Shaping a minibinder against a Gcp-like domain

The target, a Gcp-like domain-containing protein from an uncultured bacterium: MYIFIDTISPDWILILFENNEIVDSLSLDIKWKESNEFLAKLSEILDKNNIDFKDLSWIVVINWPGSFTWTRVISLIVNTINFVHHTPLSSISYFEFLEYIENSYPMAIKANRWEYLIKKSKASNPEIIAISELPKWNYFWIWDNIDFEKNESRIQLEKDYKKFIGKFEFNWKNQRIEPFYIKKPNIT

The starting binder, 65 residues long: SDELDGLTDDELYDAIFAAYDNGNWPKSRRAQIKFLEKSNPGASAEDFEGLVDQLEAIFRKAAAQ

Structure prediction before any mutation:
Amino acid sequence: MYIFIDTISPDWILILFENNEIVDSLSLDIKWKESNEFLAKLSEILDKNNIDFKDLSWIVVINWPGSFTWTRVISLIVNTINFVHHTPLSSISYFEFLEYIENSYPMAIKANRWEYLIKKSKASNPEIIAISELPKWNYFWIWDNIDFEKNESRIQLEKDYKKFIGKFEFNWKNQRIEPFYIKKPNIT
Amino acid sequence: SDELDGLTDDELYDAIFAAYDNGNWPKSRRAQIKFLEKSNPGASAEDFEGLVDQLEAIFRKAAAQ
């Protein structure tokens, strides 16, 4: 049994899967100040399926681009599970996740309240661009709405998770999750 | 100013796990928060409050098995 953790998308989700098929999923309605609920939700989906952390064969995490605080919290929790249970860990970037869904560029994803990350091609490095300076191109992305109170923008993601899980390859490197951050250069 | 003071994330993980293995992981919530603050002086106590409860739950469950 494998678990996929997406805490980067606007709607957070845990996906339990086996043999490239989704077994169960749990949406995480965690508010910014309620970081103490992540482990409880992780335990909830496992308990519902009559398993615990020792029964997981692999944990897969999208580890960036995300908030500095939340990425550190999630990484420490899953690294602690690996430490006590030796559960294999792997991470991917959100752009790598999108490539599994549909390998089309340019891509734009929301990095924070004020900025987007733009990736022009598979070979290019992501670039941080202020929302006010965002080029008016045809971007290929899963979501483009900054209104977090609307839920309809996330229905496409359920279909896309199934597509990603169906393509998942179990030959990824087992290693500790390291948070990765792209910081805007500041100060003149 | 291009470098952050304090421990890297990897050094923080090593400090916590070494303390757990050596029996030096603090037993009280307040002492656990102080351990994390001392090991990562750039972060606030509020950042650690929910985190220590979750780490302790993982450690406690593992010890019961």
């Amino acid at each position: 049994m494998y678990i996929f953790i997406d805490t980067i998308s606007p709607d957070w989700i845990l996906i339990l899967f086996e043999n490239n098929e989704i077994v169960d999923s749990l949406s995480l309605d965690i508010k910014w100040k309620e970081s103490n609920e992540f482990l409880a939700k992780l335990s909830e989906i496992l308990d519902k399926n009559n398993i615990d952390f020792k029964d997981l064969s692999w944990i897969v995490v999208i580890n960036w681009p995300g908030s500095f605080t939340w990425t550190r919290v999630i990484s420490l929790i899953v690294n602690t599970i690996n430490f006590v249970h030796h559960t294999p860990l792997s991470s991917i970037s959100y752009f790598e996740f999108l490539e599994y869904i549909e390998n089309s560029y340019p891509m734009a994803i929301k990095a924070n309240r004020w900025e987007y990350l733009i990736k022009k091609s598979k070979a290019s490095n992501p670039e941080i661009i202020a929302i006010s300076e965002l080029p008016k191109w045809n971007y290929f992305w899963i979501w483009d709405n900054i209104d977090f109170e609307k839920n309809e923008s996330r229905i496409q993601l359920e279909k896309d998770y199934k597509k990603f899980i169906g393509k998942f390859e179990f030959n990824w490197k087992n290693q500790r999750i390291e948070p990765f951050y792209i910081k805007k250069p500041n100060i003149t | 100013s291009d470098e952050l003071d304090g421990l890297t994330d990897d050094e923080l993980y090593d400090a916590i796990f070494a303390a757990y293995d050596n029996g030096n992981w603090p037993k009280s919530r307040r002492a656990q928060i102080k351990f994390l603050e001392k090991s990562n002086p750039g972060a606030s106590a509020e950042d650690f409050e929910g985190l220590v409860d979750q780490l302790e739950a993982i450690f406690r469950k593992a010890a019961a098995q």

The site is a largely nonpolar helical surface that includes target L39, V73, L76, T80, F83 and V84, bordered by R72 and a loop carrying R176. The binder initially meets it with its first and third helices. All structures and binding effects here are computed, not measured. Each step alters the parent, meaning the best design so far.

Problem 1. What does Y13F/Y20N/L55I do to the strength of the complex?

Solution. It is predicted to weaken it greatly, so the parent stays. Binder Y13 lay against target L76 and R176, Y20 against target F83, and L55 against target L76 and T80. The variant cannot be placed reliably, leaving the responsible change unknown.

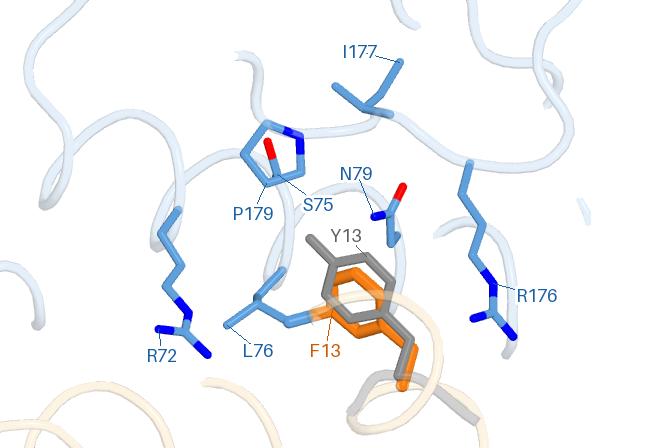
Y13F near target L76, N79 and R176, with the old side chain gray, the new one orange and target residues blue. Dashes in these pictures mark polar contacts in a single prediction; the text goes by what most predictions agree on, which may be fewer bonds.

Problem 2. Is D10E/L12F/L55R bad news for binding?

Solution. Yes, the prediction is much worse, with no dependable pose. Binder D10 formed a salt bridge with target R176, while L12 only grazed target R72. L55R puts a charge where leucine covered target L76 and T80, a plausible but unproven cause.

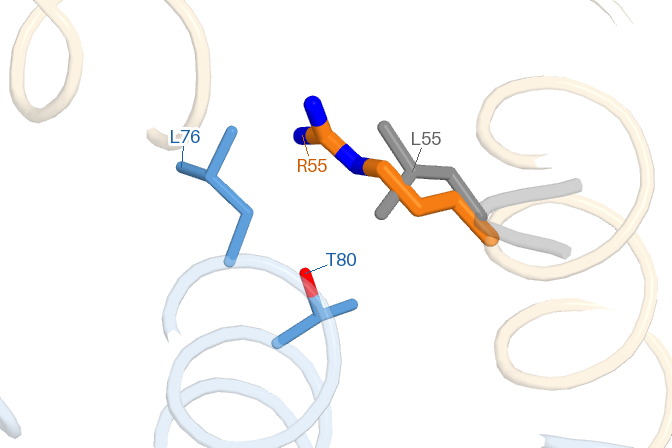
L55R beside target L76 and T80.

Problem 3. What is the net effect of F17E/N40I/L51F?

Solution. A predicted loss, again without a trustworthy pose. Binder N40 scarcely reached the target, but L51 touched target V73 and L76, and F17 spanned target N79, T80, F83 and R176. Glutamate probably replaces that broad ring poorly.

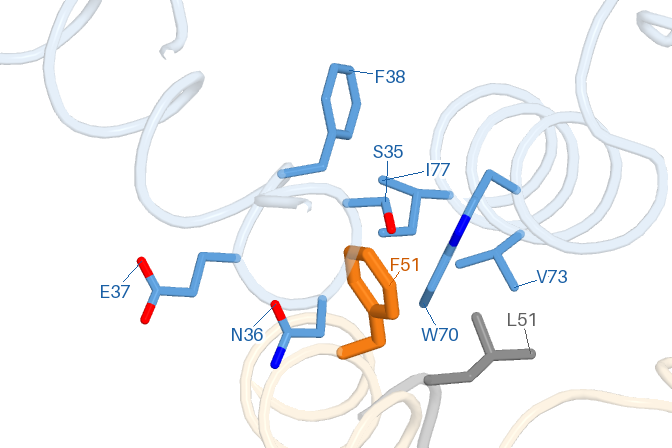
L51F near target N36, V73 and I77.

Problem 4. How does D10S/Q32M/F35Y affect the complex?

Solution. It is predicted to strengthen it greatly and becomes the parent. The pose shifts and the binder's second helix engages. Previously uninvolved, position 35 now rests on target R72 and hydrogen bonds to it through the backbone, while M32 brushes target L76. Binder L36 also reaches target V73 and L76. The added packing seems to outweigh losing D10's salt bridge to target R176.

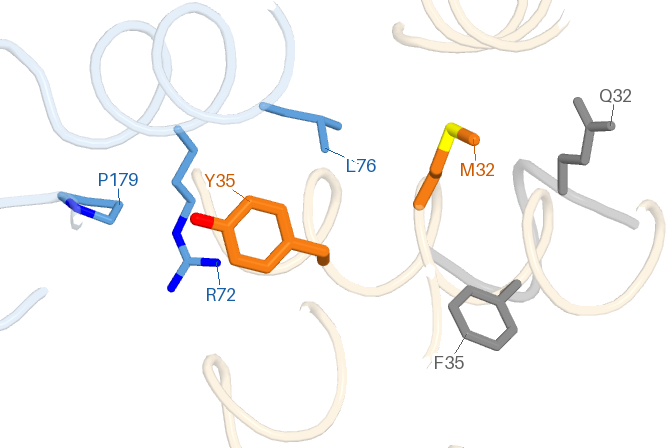
F35Y and Q32M near target R72, L76 and P179, with the old binder overlaid on the new pose.

Problem 5. Is N40D/Q54R bad news?

Solution. No, predicted binding improves, and both changes carry forward. Binder R54 keeps glutamine's hydrogen bond to the target N36 backbone and its packing on N36 and L39, while also reaching target A40. Its extra length may help. Binder N40 lay against target W32, whereas D40 only skims W32 and T69.

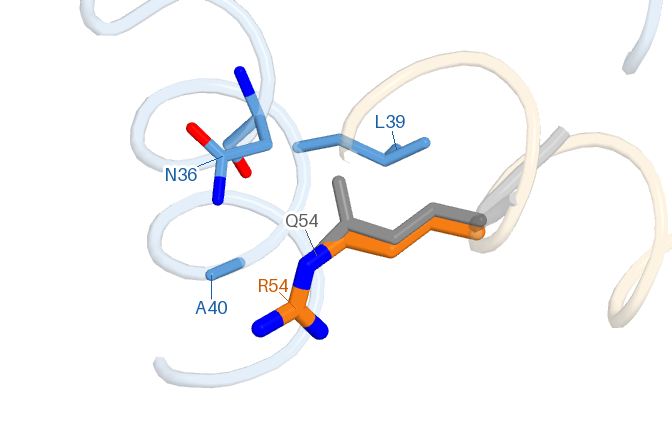
Q54R beside target N36, L39 and A40.

Problem 6. Where does D40L/A62M leave binding overall?

Solution. At a large predicted loss. Binder L40 presses more closely on target W32 and T69, and M62 touches target V84 as alanine did. However, binder M32 and Y35 leave target L76. The added bulk may unseat the second helix.

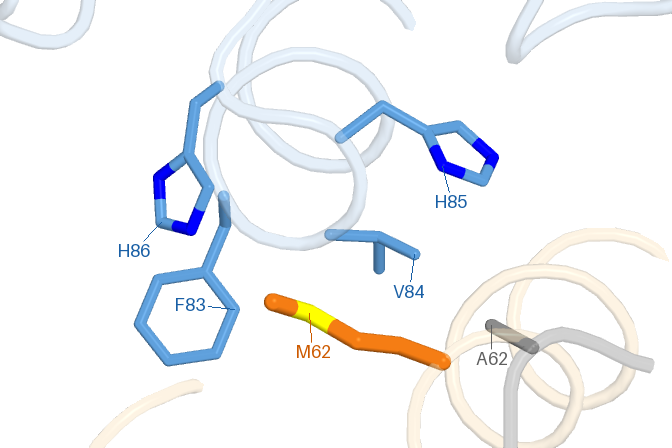
A62M near target F83, V84 and H85.

Problem 7. What does D9I/D21M/L36Y do to binding strength?

Solution. It sharply lowers the predicted strength. Binder I9 touches target R72 but cannot replace aspartate's salt bridge. M21 stays on target F83, and Y36 on target V73 and L76, yet binder M32 loses L76. Both lost charge pairing and crowding could contribute.

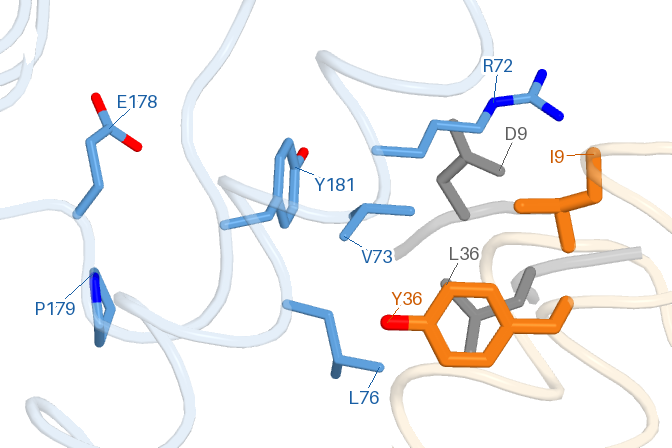
L36Y and D9I near target R72, V73 and L76.

Problem 8. Does N24D/Y35F harm binding?

Solution. No, the prediction is about level, and the parent stays. Binder position 24 makes no lasting contact either way. F35 preserves the packing on target R72 and L76 and the backbone hydrogen bond to R72, suggesting that the tyrosine hydroxyl is dispensable.

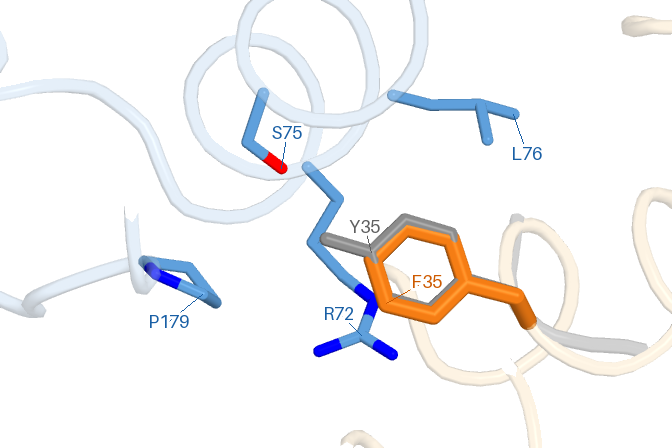
Y35F near target R72, L76 and P179.

Problem 9. What is the net result of Y13D/M32Q/D40E?

Solution. A large predicted loss, with no reliable placement. Binder Y13 packed and hydrogen bonded around target L76 and N79, M32 covered L76, and D40 was peripheral. Polar replacements at 13 and 32 probably suit that leucine poorly.

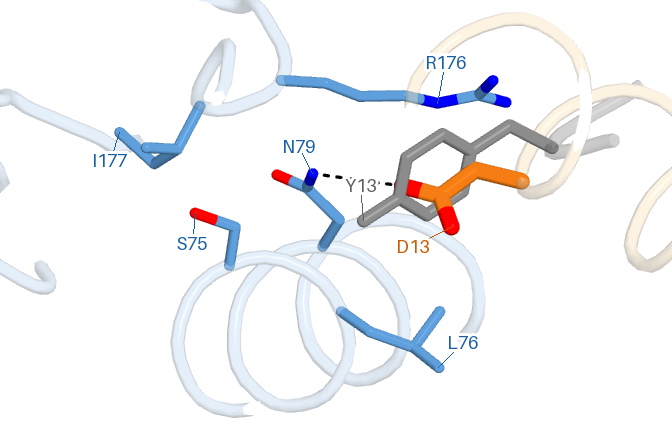
Y13D near target L76, N79 and R176.

Problem 10. What does L36K/A62H do to the complex?

Solution. It is predicted to weaken it severely. Binder K36 keeps target V73 but loses L76, as does binder M32. H62 retains target V84 and adds a hydrogen bond to its backbone, apparently too little compensation. Lysine's charge is likely unwelcome on this nonpolar patch near target R72.

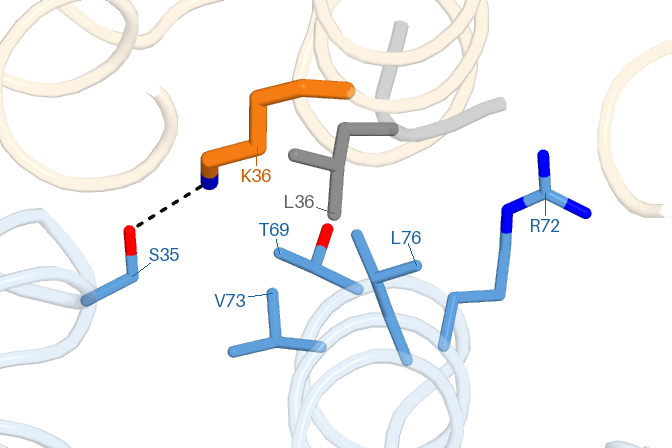
L36K near target R72, V73 and L76.

Problem 11. Is Y13F/E37T/S39D bad news for the binder?

Solution. No, it is good news for predicted binding and becomes the parent. Binder F13 gives up tyrosine's hydrogen bonds and its contact with target N79, keeps L76 and R176, and adds S75 and P179. Binder D9 and S10 gain hydrogen bonds to target Y181 and R176, respectively. Position 37 stays out of contact, while D39 trades serine's hold on target T69 and R72 for glancing contact with F68 and P185. A better-seated first helix may explain the gain. Y13F also appeared in step 1, so its surrounding changes evidently matter.

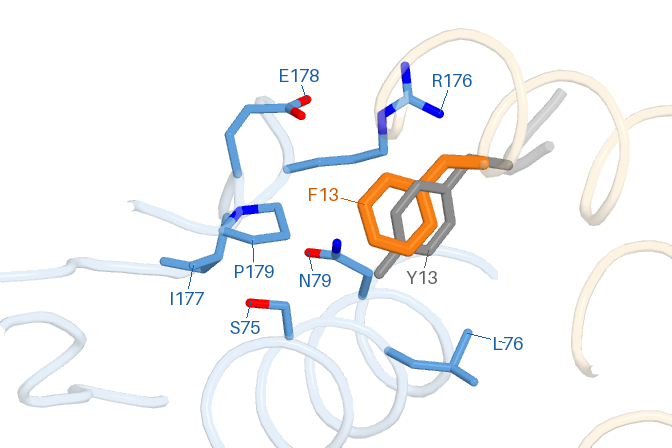
Y13F near target S75, L76, R176 and P179.

Problem 12. On balance, what comes of F13N/R54P?

Solution. A steep predicted loss. Binder N13 exchanges the ring's broad packing for a hydrogen bond to target N79. P54 keeps target L39 but loses N36 and A40, and proline may distort its helix. Binder Y35 also releases target R72.

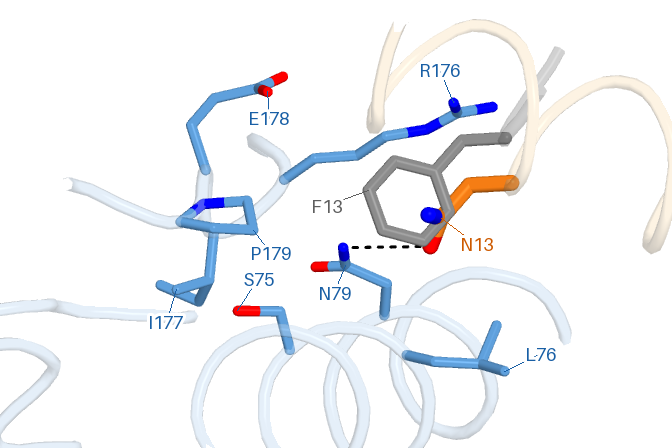
F13N near target L76, N79 and P179.

Problem 13. How does D14E/M32Q alter the strength of the complex?

Solution. It is predicted to reduce it greatly. Binder E14 keeps the charge but loses the salt bridge to target R176, suggesting that side-chain length matters. Q32 loses methionine's contact with target L76. Either loss could be responsible.

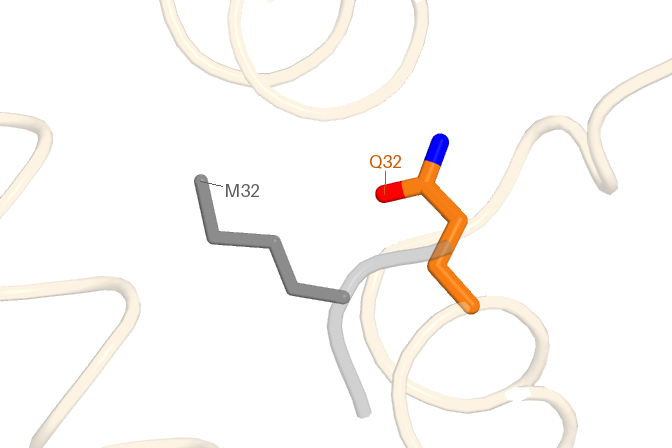
M32Q, with the old binder overlaid on the new pose and no target residue close enough to draw.

Problem 14. Is F17L/M32K harmful?

Solution. Yes, predicted binding falls a long way. The smaller binder L17 keeps target F83 but no longer reaches N79 or T80, and K32 leaves target L76. Leucine may cover too little surface, and lysine, like glutamine, seems too polar for position 32.

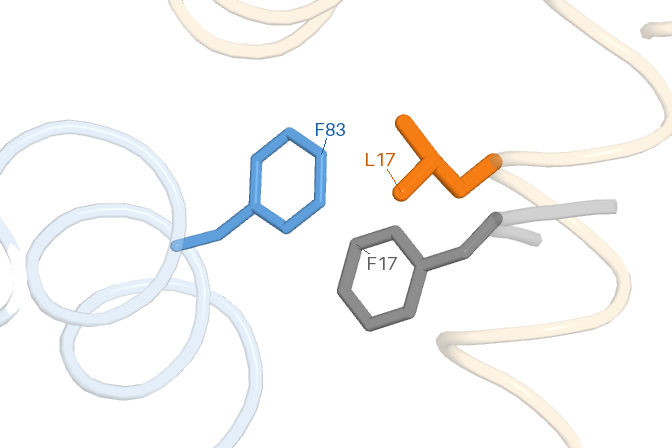
F17L beside target F83, with the old binder overlaid on the new pose.

Problem 15. What is the net effect of F13D/F17D/R54Q?

Solution. A large predicted loss, with a shifted pose. Neither aspartate holds on to the target, where the rings covered the stretch from S75 to F83. Binder Q54 keeps target N36 and L39, giving up only A40, so removing the rings is the likelier cause.

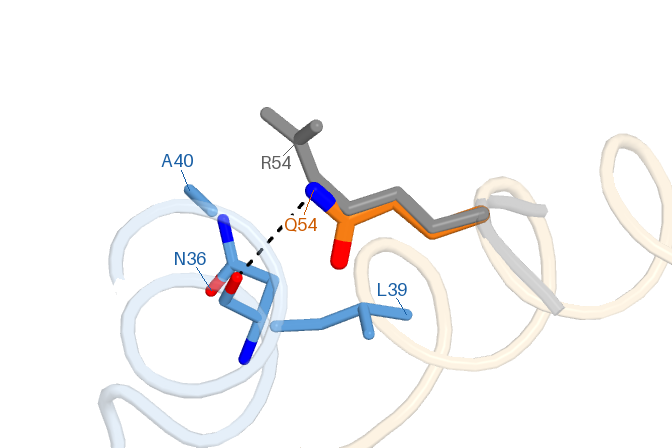
R54Q beside target N36, L39 and A40.

Problem 16. What does K34R/L51W do to binding strength?

Solution. It is predicted to weaken it. Binder position 34 stays out of contact. W51 loses target S35 but adds E34, F38 and W70, while binder I58 leaves target L39 and binder F59 leaves target F83. The large ring may displace the third helix, and phenylalanine at 51 also accompanied a loss.

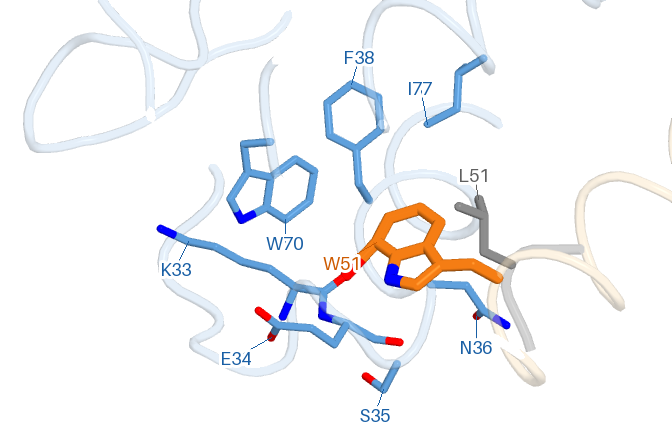
L51W near target E34, F38 and W70.

The best design comes from step 11 and carries D10S/Y13F/Q32M/F35Y/E37T/S39D/N40D/Q54R. Its interface is confidently modelled, and its predicted binding is far better than the starting binder's.

Its sequence: SDELDGLTDSELFDAIFAAYDNGNWPKSRRAMIKYLTKDDPGASAEDFEGLVDRLEAIFRKAAAQ

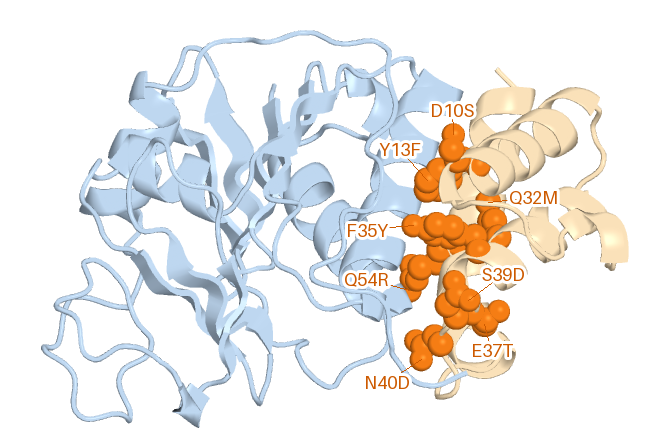
The final complex, with the target pale blue, the binder pale orange and side chains that differ from the start as orange spheres.

Because changes came in groups, the lessons for individual positions are inferences. The predictions favor nonpolar cover around target L76, supplied by binder F13, M32, L36, L55 and an aromatic ring at 35. Binder F17 and F59 extend that cover to target T80 and F83, while L51 fits against target L39, V73 and I77.

At the edges, they favor aspartates at binder 9 and 14, paired with target R72 and R176, and a long arginine at 54 reaching along target N36 to A40. They disfavor designs with small polar residues at binder 13 or 17, charged or polar ones at 32, 36 or 55, proline at 54, or extra bulk at 36, 51 or 62.